# Antibody recognition of the UPF0292 protein AF_0905

The target is the UPF0292 protein AF_0905 from Archaeoglobus fulgidus.

Target sequence: MEDYKPFFEAIDELKEKSENGWVVVVEGKKDVRSLRAIGVSGEIVVFTGYASTADTLKDRKVIILTDSDAKGMEIEKGLVEALKTYGKIPDVEIKRKIFSNVRKEISKVEEISAFYEKISGIEL

Starting antibody Fv, numbered sequentially along each chain: VH: EVQLVQSGAEVKKPGSSVKVSCKASGGTFSDYAISWVRQAPGQGLEWMGRIIPIFGDANYAQKFQGRVTITADESTSTAYMELSSLRSEDTAVYYCARESYYRDSGYYFDYWGQGTLVTVSS VL: NFMLTQPHSVSESPGKTVTISCTRSSGSIADNYVKWYQQRPGSAPTTVIYEDNQRPSGVPDRFSGSIDSSSNSASLTISGLKTEDEADYYCQSYDSSTYHWVFGGGTKLTVL

Folding the sequences together gives this model.
């Protein structure tokens, strides 16, 4: 049996930061729906481009939660660079914590809610 | 409304270099990646590499590593592809293409330049 | 490092349906989204399918895409063929191991 405690702790950290004004950046609407289903209640912004997204977020606390695959890592890297020009350092560690112990099972943010329901037994 | 306009056709000798430009208009240049794709006569599309202008790093297909340099100038909304040590097999149409991200749609090349014919002959 | 294999050519009559395959040589076709491009002679390519089965605005619904994990392939299906559909078609996917785009070899569609 896999120990999913770190996954749940990372989800709890995500939810707490979201409640405390951190804006979560995702790749698409399916990701938004997945995060809402697990109780992420704060602002979620869908990535629309590096410069435009960074300009929207330049005065905000930011969590980058793109997919744990090559394309998601490219978006993360580029958005970190774009936010750097405004002196902002986004949180990229919550994504690492979420996927580090479950990467063999899921790699996309849109998969989180179904996986959460599966391993917790909680209907969402 | 979005357009990618490339520099004109070129005739080059083997061993020389070519630099093709791709000027973007009608969008926010720093929002996207720009890829370069070539097509030899009668052949298929071949991806060469890409750049994300906001941070200036480029990735290159292994086949072109060491011969291709892709750069971008945000102030002029222009990407460049330079291919060195030209050979006759480098004769092709060279395209730039914008990699767009659409909400819930993913990534694809949504706009292509008109193509630039580069002919390498002695 | 994988390849995408397409038939070299296909042909069919106007009004009929054609399917163009795109088979991935290693790794799973489902690992990355597949895109399809149309290229008419003398023109730059344009997108007809992205995210396996989505159409950009302006692409008719007679163009459809699908994934078949058992044959490790993607397919572009064009129903109600019109003479204007005569073109070259390319599939494309992302190679996560190299962070590179990969094109299929292309398929010439002839509408007889």

All structures and binding outcomes here are computed predictions, and none has been checked by experiment.

## 1. Heavy-chain Y107W and light-chain Y99V

Heavy-chain Y107W enlarges a CDR-H3 ring that rests on target K71 and I75. Light-chain Y99V shrinks a CDR-L3 residue touching target A70. Predicted affinity increases greatly, and this mutant becomes the current lead.

The antibody shifts, setting the tryptophan against target F47 and Y50 and the valine against target A70 and K71. Better aromatic packing may outweigh the loss of the salt bridge between heavy-chain E99 and target K71, but this mutant cannot separate the two swaps.

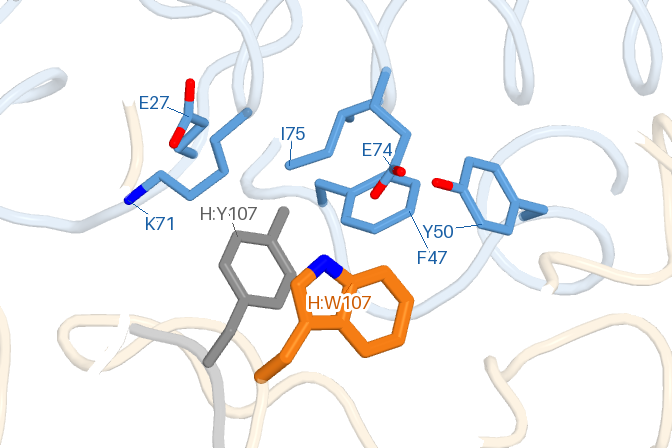
Heavy-chain Y107W is shown with the old side chain in gray, the new one in orange, and target residues including F47, Y50, K71 and I75 in blue. Throughout, dashed lines are the polar contacts of just the one model drawn; the description keeps to bonds found in a majority of the models.

## 2. Heavy-chain R103D and W107Y

In CDR-H3, R103D reverses a positive charge lying against the like-charged target K29, while W107Y replaces the tryptophan on target F47 and Y50. Predicted affinity is about the same, and the current lead stays.

The aspartate hydrogen-bonds to the backbone of target K29, and the tyrosine to target Y50. However, heavy-chain D104 loses its own bond to that backbone and sits near the acidic target D31 and E110. Gains and losses plausibly cancel.

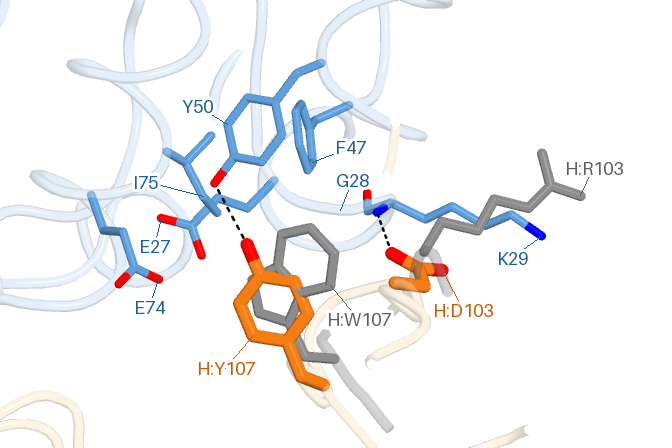
Heavy-chain W107Y and R103D are shown with target G28, K29, F47 and Y50.

## 3. Heavy-chain F55Y and S105R

F55Y adds a hydroxyl to a CDR-H2 ring lying on target E74, K77 and G78. S105R replaces a CDR-H3 serine with no lasting target contact. The modelled interaction hardly changes in strength, so neither swap is kept.

The tyrosine covers target K77, G78 and E81, and the arginine forms salt bridges with target E27, D31, D67 and E110. Such pairings may only repay the cost of stripping water from the charges.

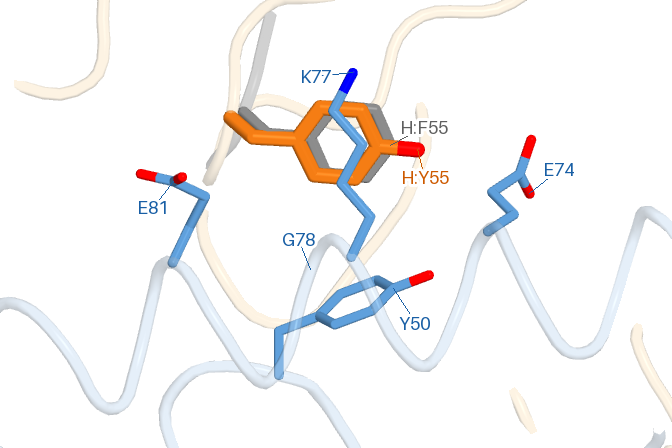
Heavy-chain F55Y is shown with target E74, K77, G78 and E81.

## 4. Light-chain V99Y

V99Y restores the CDR-L3 tyrosine in place of the valine touching target A70 and K71. The modelled interaction gets much weaker, and the current lead is retained.

No reliable binding arrangement emerges, so contacts cannot explain the loss. This mutant amounts to the starting antibody with heavy-chain Y107W alone, which shows that the tryptophan is insufficient for the gain in mutant 1.

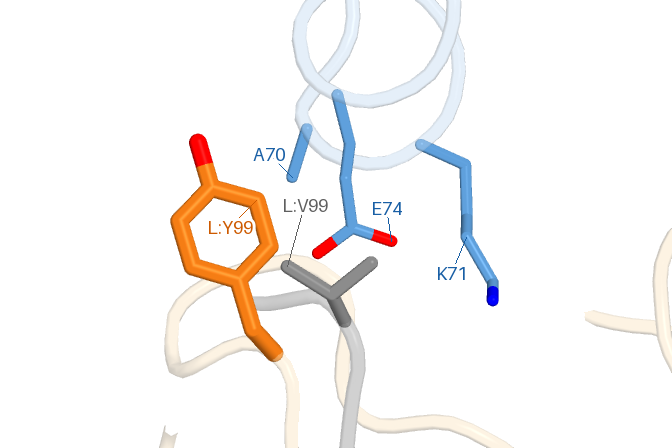
Light-chain V99Y is shown with target A70, K71 and E74.

## 5. Heavy-chain D31G

D31G removes a CDR-H1 side chain. The aspartate touches target G49 and hydrogen-bonds to the backbone of target Y50, A51 and S52, as well as to that serine's hydroxyl. Predicted affinity decreases sharply, and the swap is dropped.

The antibody can no longer be placed with confidence. Exposed backbone NH groups at the start of a helix suit a carboxylate, so glycine probably removes an anchor, and it may also loosen the loop.

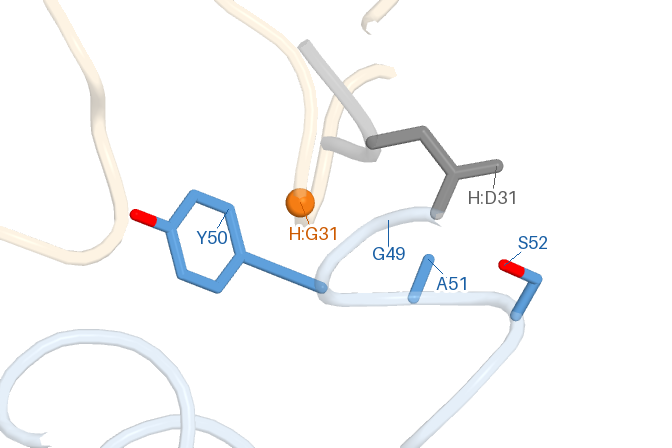
Heavy-chain D31G is shown with target G49, Y50, A51 and S52.

## 6. Heavy-chain A33H and light-chain V99Y

Heavy-chain A33H enlarges a CDR-H1 residue that has no steady partner. Light-chain V99Y again replaces the valine on target A70 and K71. A large increase in predicted affinity makes this the current lead.

The histidine lies against target Y50 and hydrogen-bonds to it, while light-chain Y99 and heavy-chain W107 both touch target K71. Only the histidine distinguishes this antibody from mutant 4, so it accounts for the rescue. Its polar ring probably secures a target tyrosine that alanine is too short to engage.

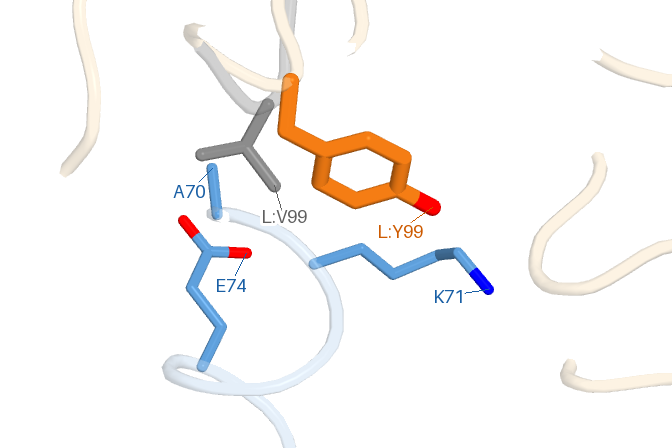
Light-chain V99Y appears alongside target A70, K71 and E74.

## 7. Heavy-chain F55Y and R103S

F55Y alters the CDR-H2 ring on target K77, G78 and E81, and R103S removes the CDR-H3 arginine beside target K29. Predicted affinity probably decreases, and the current lead stands.

The tyrosine keeps the same neighbours, while the serine only grazes target E27, G28, K29 and V46. Lost arginine packing may offset any relief from charge repulsion, though neither swap is tested alone.

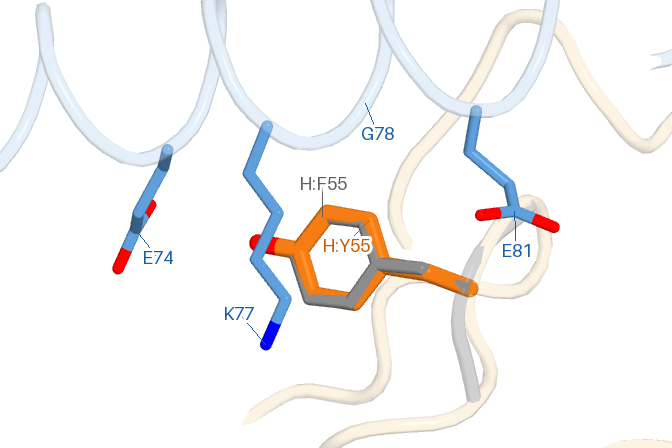
Heavy-chain F55Y appears alongside target E74, K77, G78 and E81.

## 8. Heavy-chain H33A, D104P and W107Y

H33A removes the CDR-H1 histidine on target Y50. In CDR-H3, D104P replaces an aspartate bonded to the backbone of target K29 and K30, and W107Y shrinks the ring touching target F47, Y50 and K71. The modelled interaction becomes far weaker, and all three swaps are discarded.

No dependable complex is available to inspect. Losing the histidine could suffice, since that alone recreates mutant 4, but the proline and the smaller ring may add to the damage.

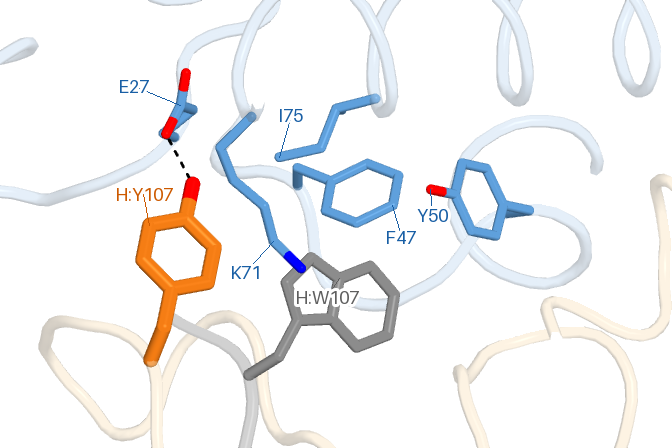
Heavy-chain W107Y is shown with target F47, Y50, K71 and I75.

## 9. Heavy-chain F55Y, D57E and G106D, and light-chain N32D

Heavy-chain F55Y revisits the ring on target K77, G78 and E81, and heavy-chain D57E lengthens the CDR-H2 acid paired with target K77. Heavy-chain G106D in CDR-H3 and light-chain N32D in CDR-L1 add acids at positions without steady contacts. Predicted affinity stays roughly level, leaving the current lead in place.

The tyrosine and glutamate preserve the old contacts. Heavy-chain D106 merely brushes target K71 and light-chain D32 finds no partner, so the added charges seem too peripheral to matter.

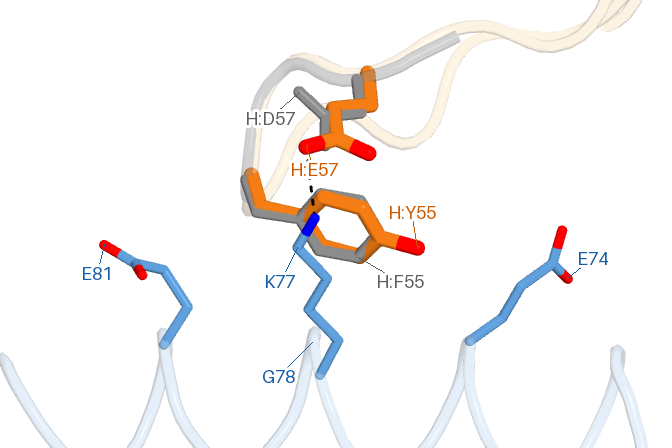
Heavy-chain F55Y and D57E are shown with target E74, K77, G78 and E81.

## 10. Heavy-chain D57E and light-chain N32D

Heavy-chain D57E again extends the salt-bridge partner of target K77, and light-chain N32D changes the unengaged CDR-L1 asparagine. The modelled interaction is about as strong as before, and neither swap carries forward.

The salt bridge survives, and light-chain D32 makes only glancing contact with target K71. Target K77, a flexible lysine, apparently accommodates either length of acid.

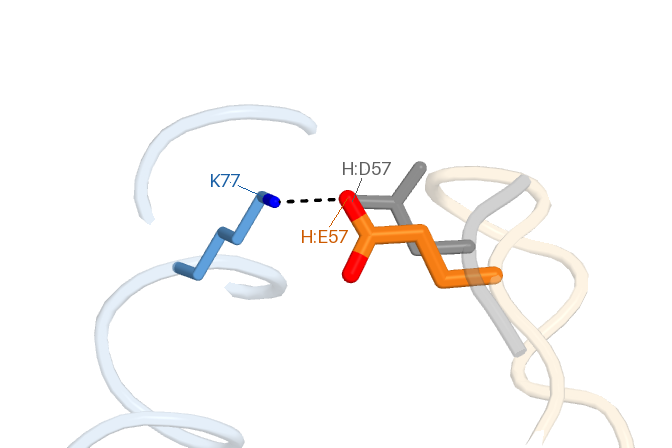
Heavy-chain D57E is shown with target K77.

## 11. Heavy-chain Y101K

Y101K replaces a CDR-H3 tyrosine that nestles among target E27, F47, T48 and I75 and hydrogen-bonds to the backbone of target E27. Predicted affinity decreases, so the tyrosine stays.

The lysine lies along target T48 and G49, bonding to the threonine's backbone, and heavy-chain D57 loses its salt bridge with target K77. A slender, charged side chain is probably a poor substitute for a ring on the nonpolar surface of target F47 and I75.

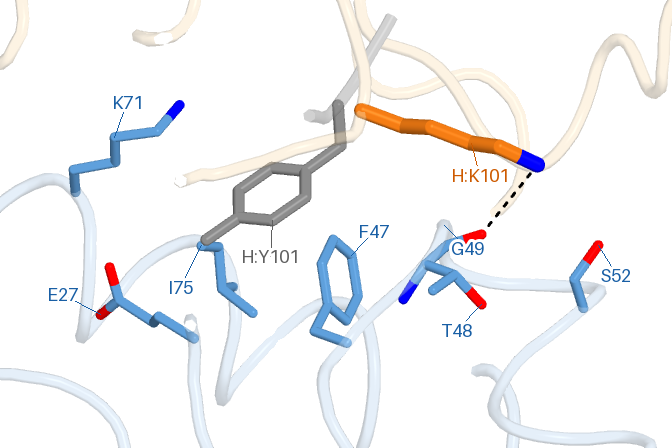
Heavy-chain Y101K is shown with target E27, F47, T48, G49 and I75.

## 12. Heavy-chain F55Y, N59Y and S105R

In CDR-H2, F55Y modifies the ring on target K77, G78 and E81, and N59Y replaces an asparagine hydrogen-bonded to target E74. S105R changes the unengaged CDR-H3 serine. The modelled interaction gets slightly stronger, and all three swaps enter the current lead.

Heavy-chain Y55 keeps the same partners, heavy-chain Y59 rests against target E74, and the arginine makes no lasting contact. The added ring at position 59 is a plausible source of the gain, since the other two swaps are neutral together in mutant 3, but that comparison involves a different background.

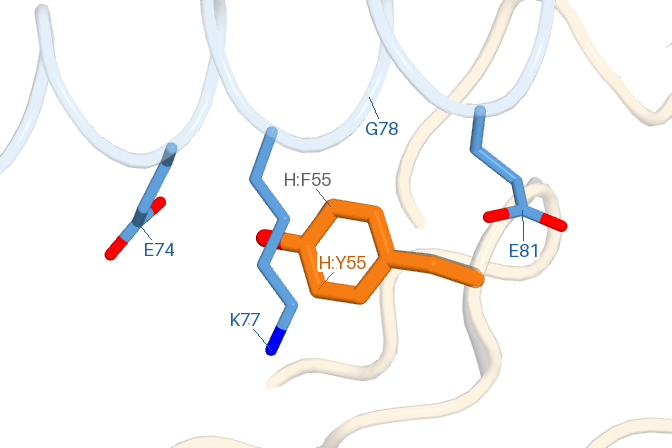
Target E74, K77, G78 and E81 are drawn with heavy-chain F55Y.

## 13. Heavy-chain R50K and I54D

Both swaps lie in CDR-H2. R50K changes the salt-bridge partner of target E74, and I54D replaces an isoleucine tucked among target Y50, G78, E81 and A82. Predicted affinity decreases steeply, and the mutant is set aside.

The lysine keeps the salt bridge, but the aspartate holds no steady contact, and heavy-chain Y55 leaves target K77 and G78. Putting a carboxylate in a largely nonpolar site beside target E81 is the likelier cause, although the lysine may contribute.

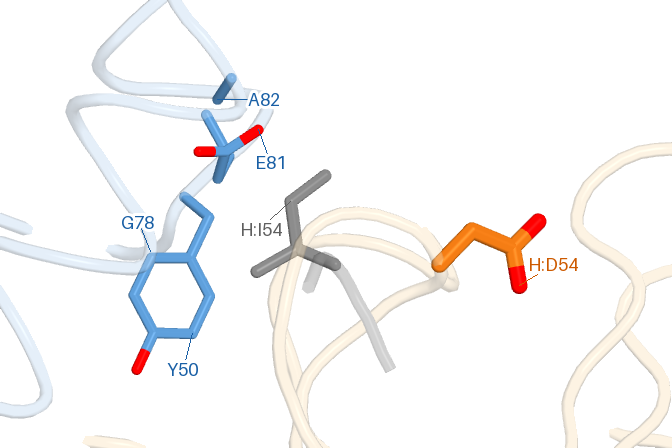
Heavy-chain I54D is shown with target Y50, G78, E81 and A82.

## 14. Heavy-chain D57Y

D57Y exchanges the CDR-H2 acid paired with target K77 for a neutral ring. The modelled interaction gets weaker, and the current lead is kept.

The tyrosine finds no steady partner. Heavy-chain Y55 and Y59 gain hydrogen bonds to target E74, but heavy-chain R50 loses its salt bridge there. Since glutamate is tolerated at position 57, the negative charge is probably what matters.

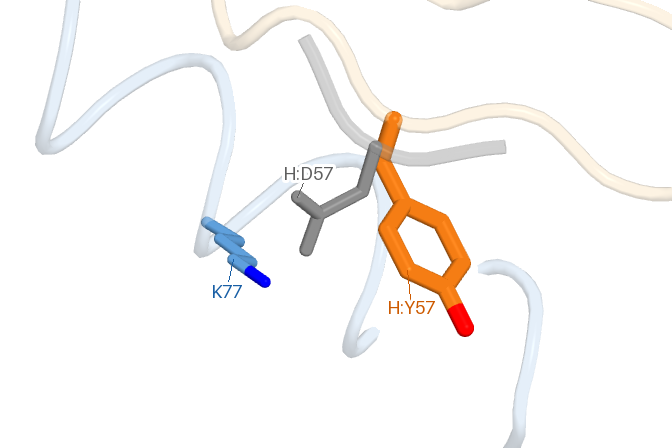
Heavy-chain D57Y is shown with target K77.

## The resulting antibody

Mutant 12 is the best design overall, with predicted affinity far above the start and a confidently modelled interface. It carries heavy-chain A33H, F55Y, N59Y, S105R and Y107W, and its light chain has returned to the starting sequence.

Final sequence: VH: EVQLVQSGAEVKKPGSSVKVSCKASGGTFSDYHISWVRQAPGQGLEWMGRIIPIYGDAYYAQKFQGRVTITADESTSTAYMELSSLRSEDTAVYYCARESYYRDRGWYFDYWGQGTLVTVSS VL: NFMLTQPHSVSESPGKTVTISCTRSSGSIADNYVKWYQQRPGSAPTTVIYEDNQRPSGVPDRFSGSIDSSSNSASLTISGLKTEDEADYYCQSYDSSTYHWVFGGGTKLTVL

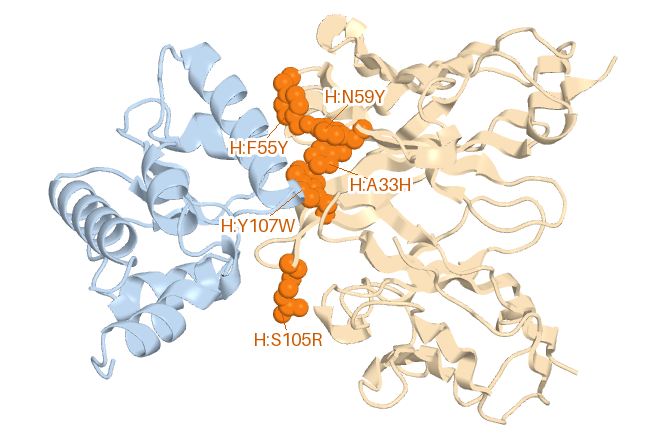
The whole final complex is shown with the target in pale blue, the antibody in pale orange, and side chains that differ from the start as orange spheres.

## What the target wants from a binder

The predictions favor a heavy chain that surrounds target Y50. Heavy-chain H33 supplies a hydrogen-bonding ring, and heavy-chain D31 offers a carboxylate to the adjoining backbone. Heavy-chain Y101 provides an aromatic face for target F47 and I75. Nonpolar bulk at heavy-chain I54 and W107 also appears useful, though that evidence comes from combined swaps.

Along the neighbouring target helix, the models favor an acid at heavy-chain position 57 for target K77 and accept phenylalanine or tyrosine at heavy-chain position 55. Heavy-chain R50 and Y59 meet target E74 with a positive charge and a ring.

The predictions argue against removing the acids at heavy-chain positions 31 and 57, putting charges at heavy-chain positions 54 and 101, or combining heavy-chain W107 with light-chain Y99 without heavy-chain H33. Extra charges around the rim bring little predicted benefit.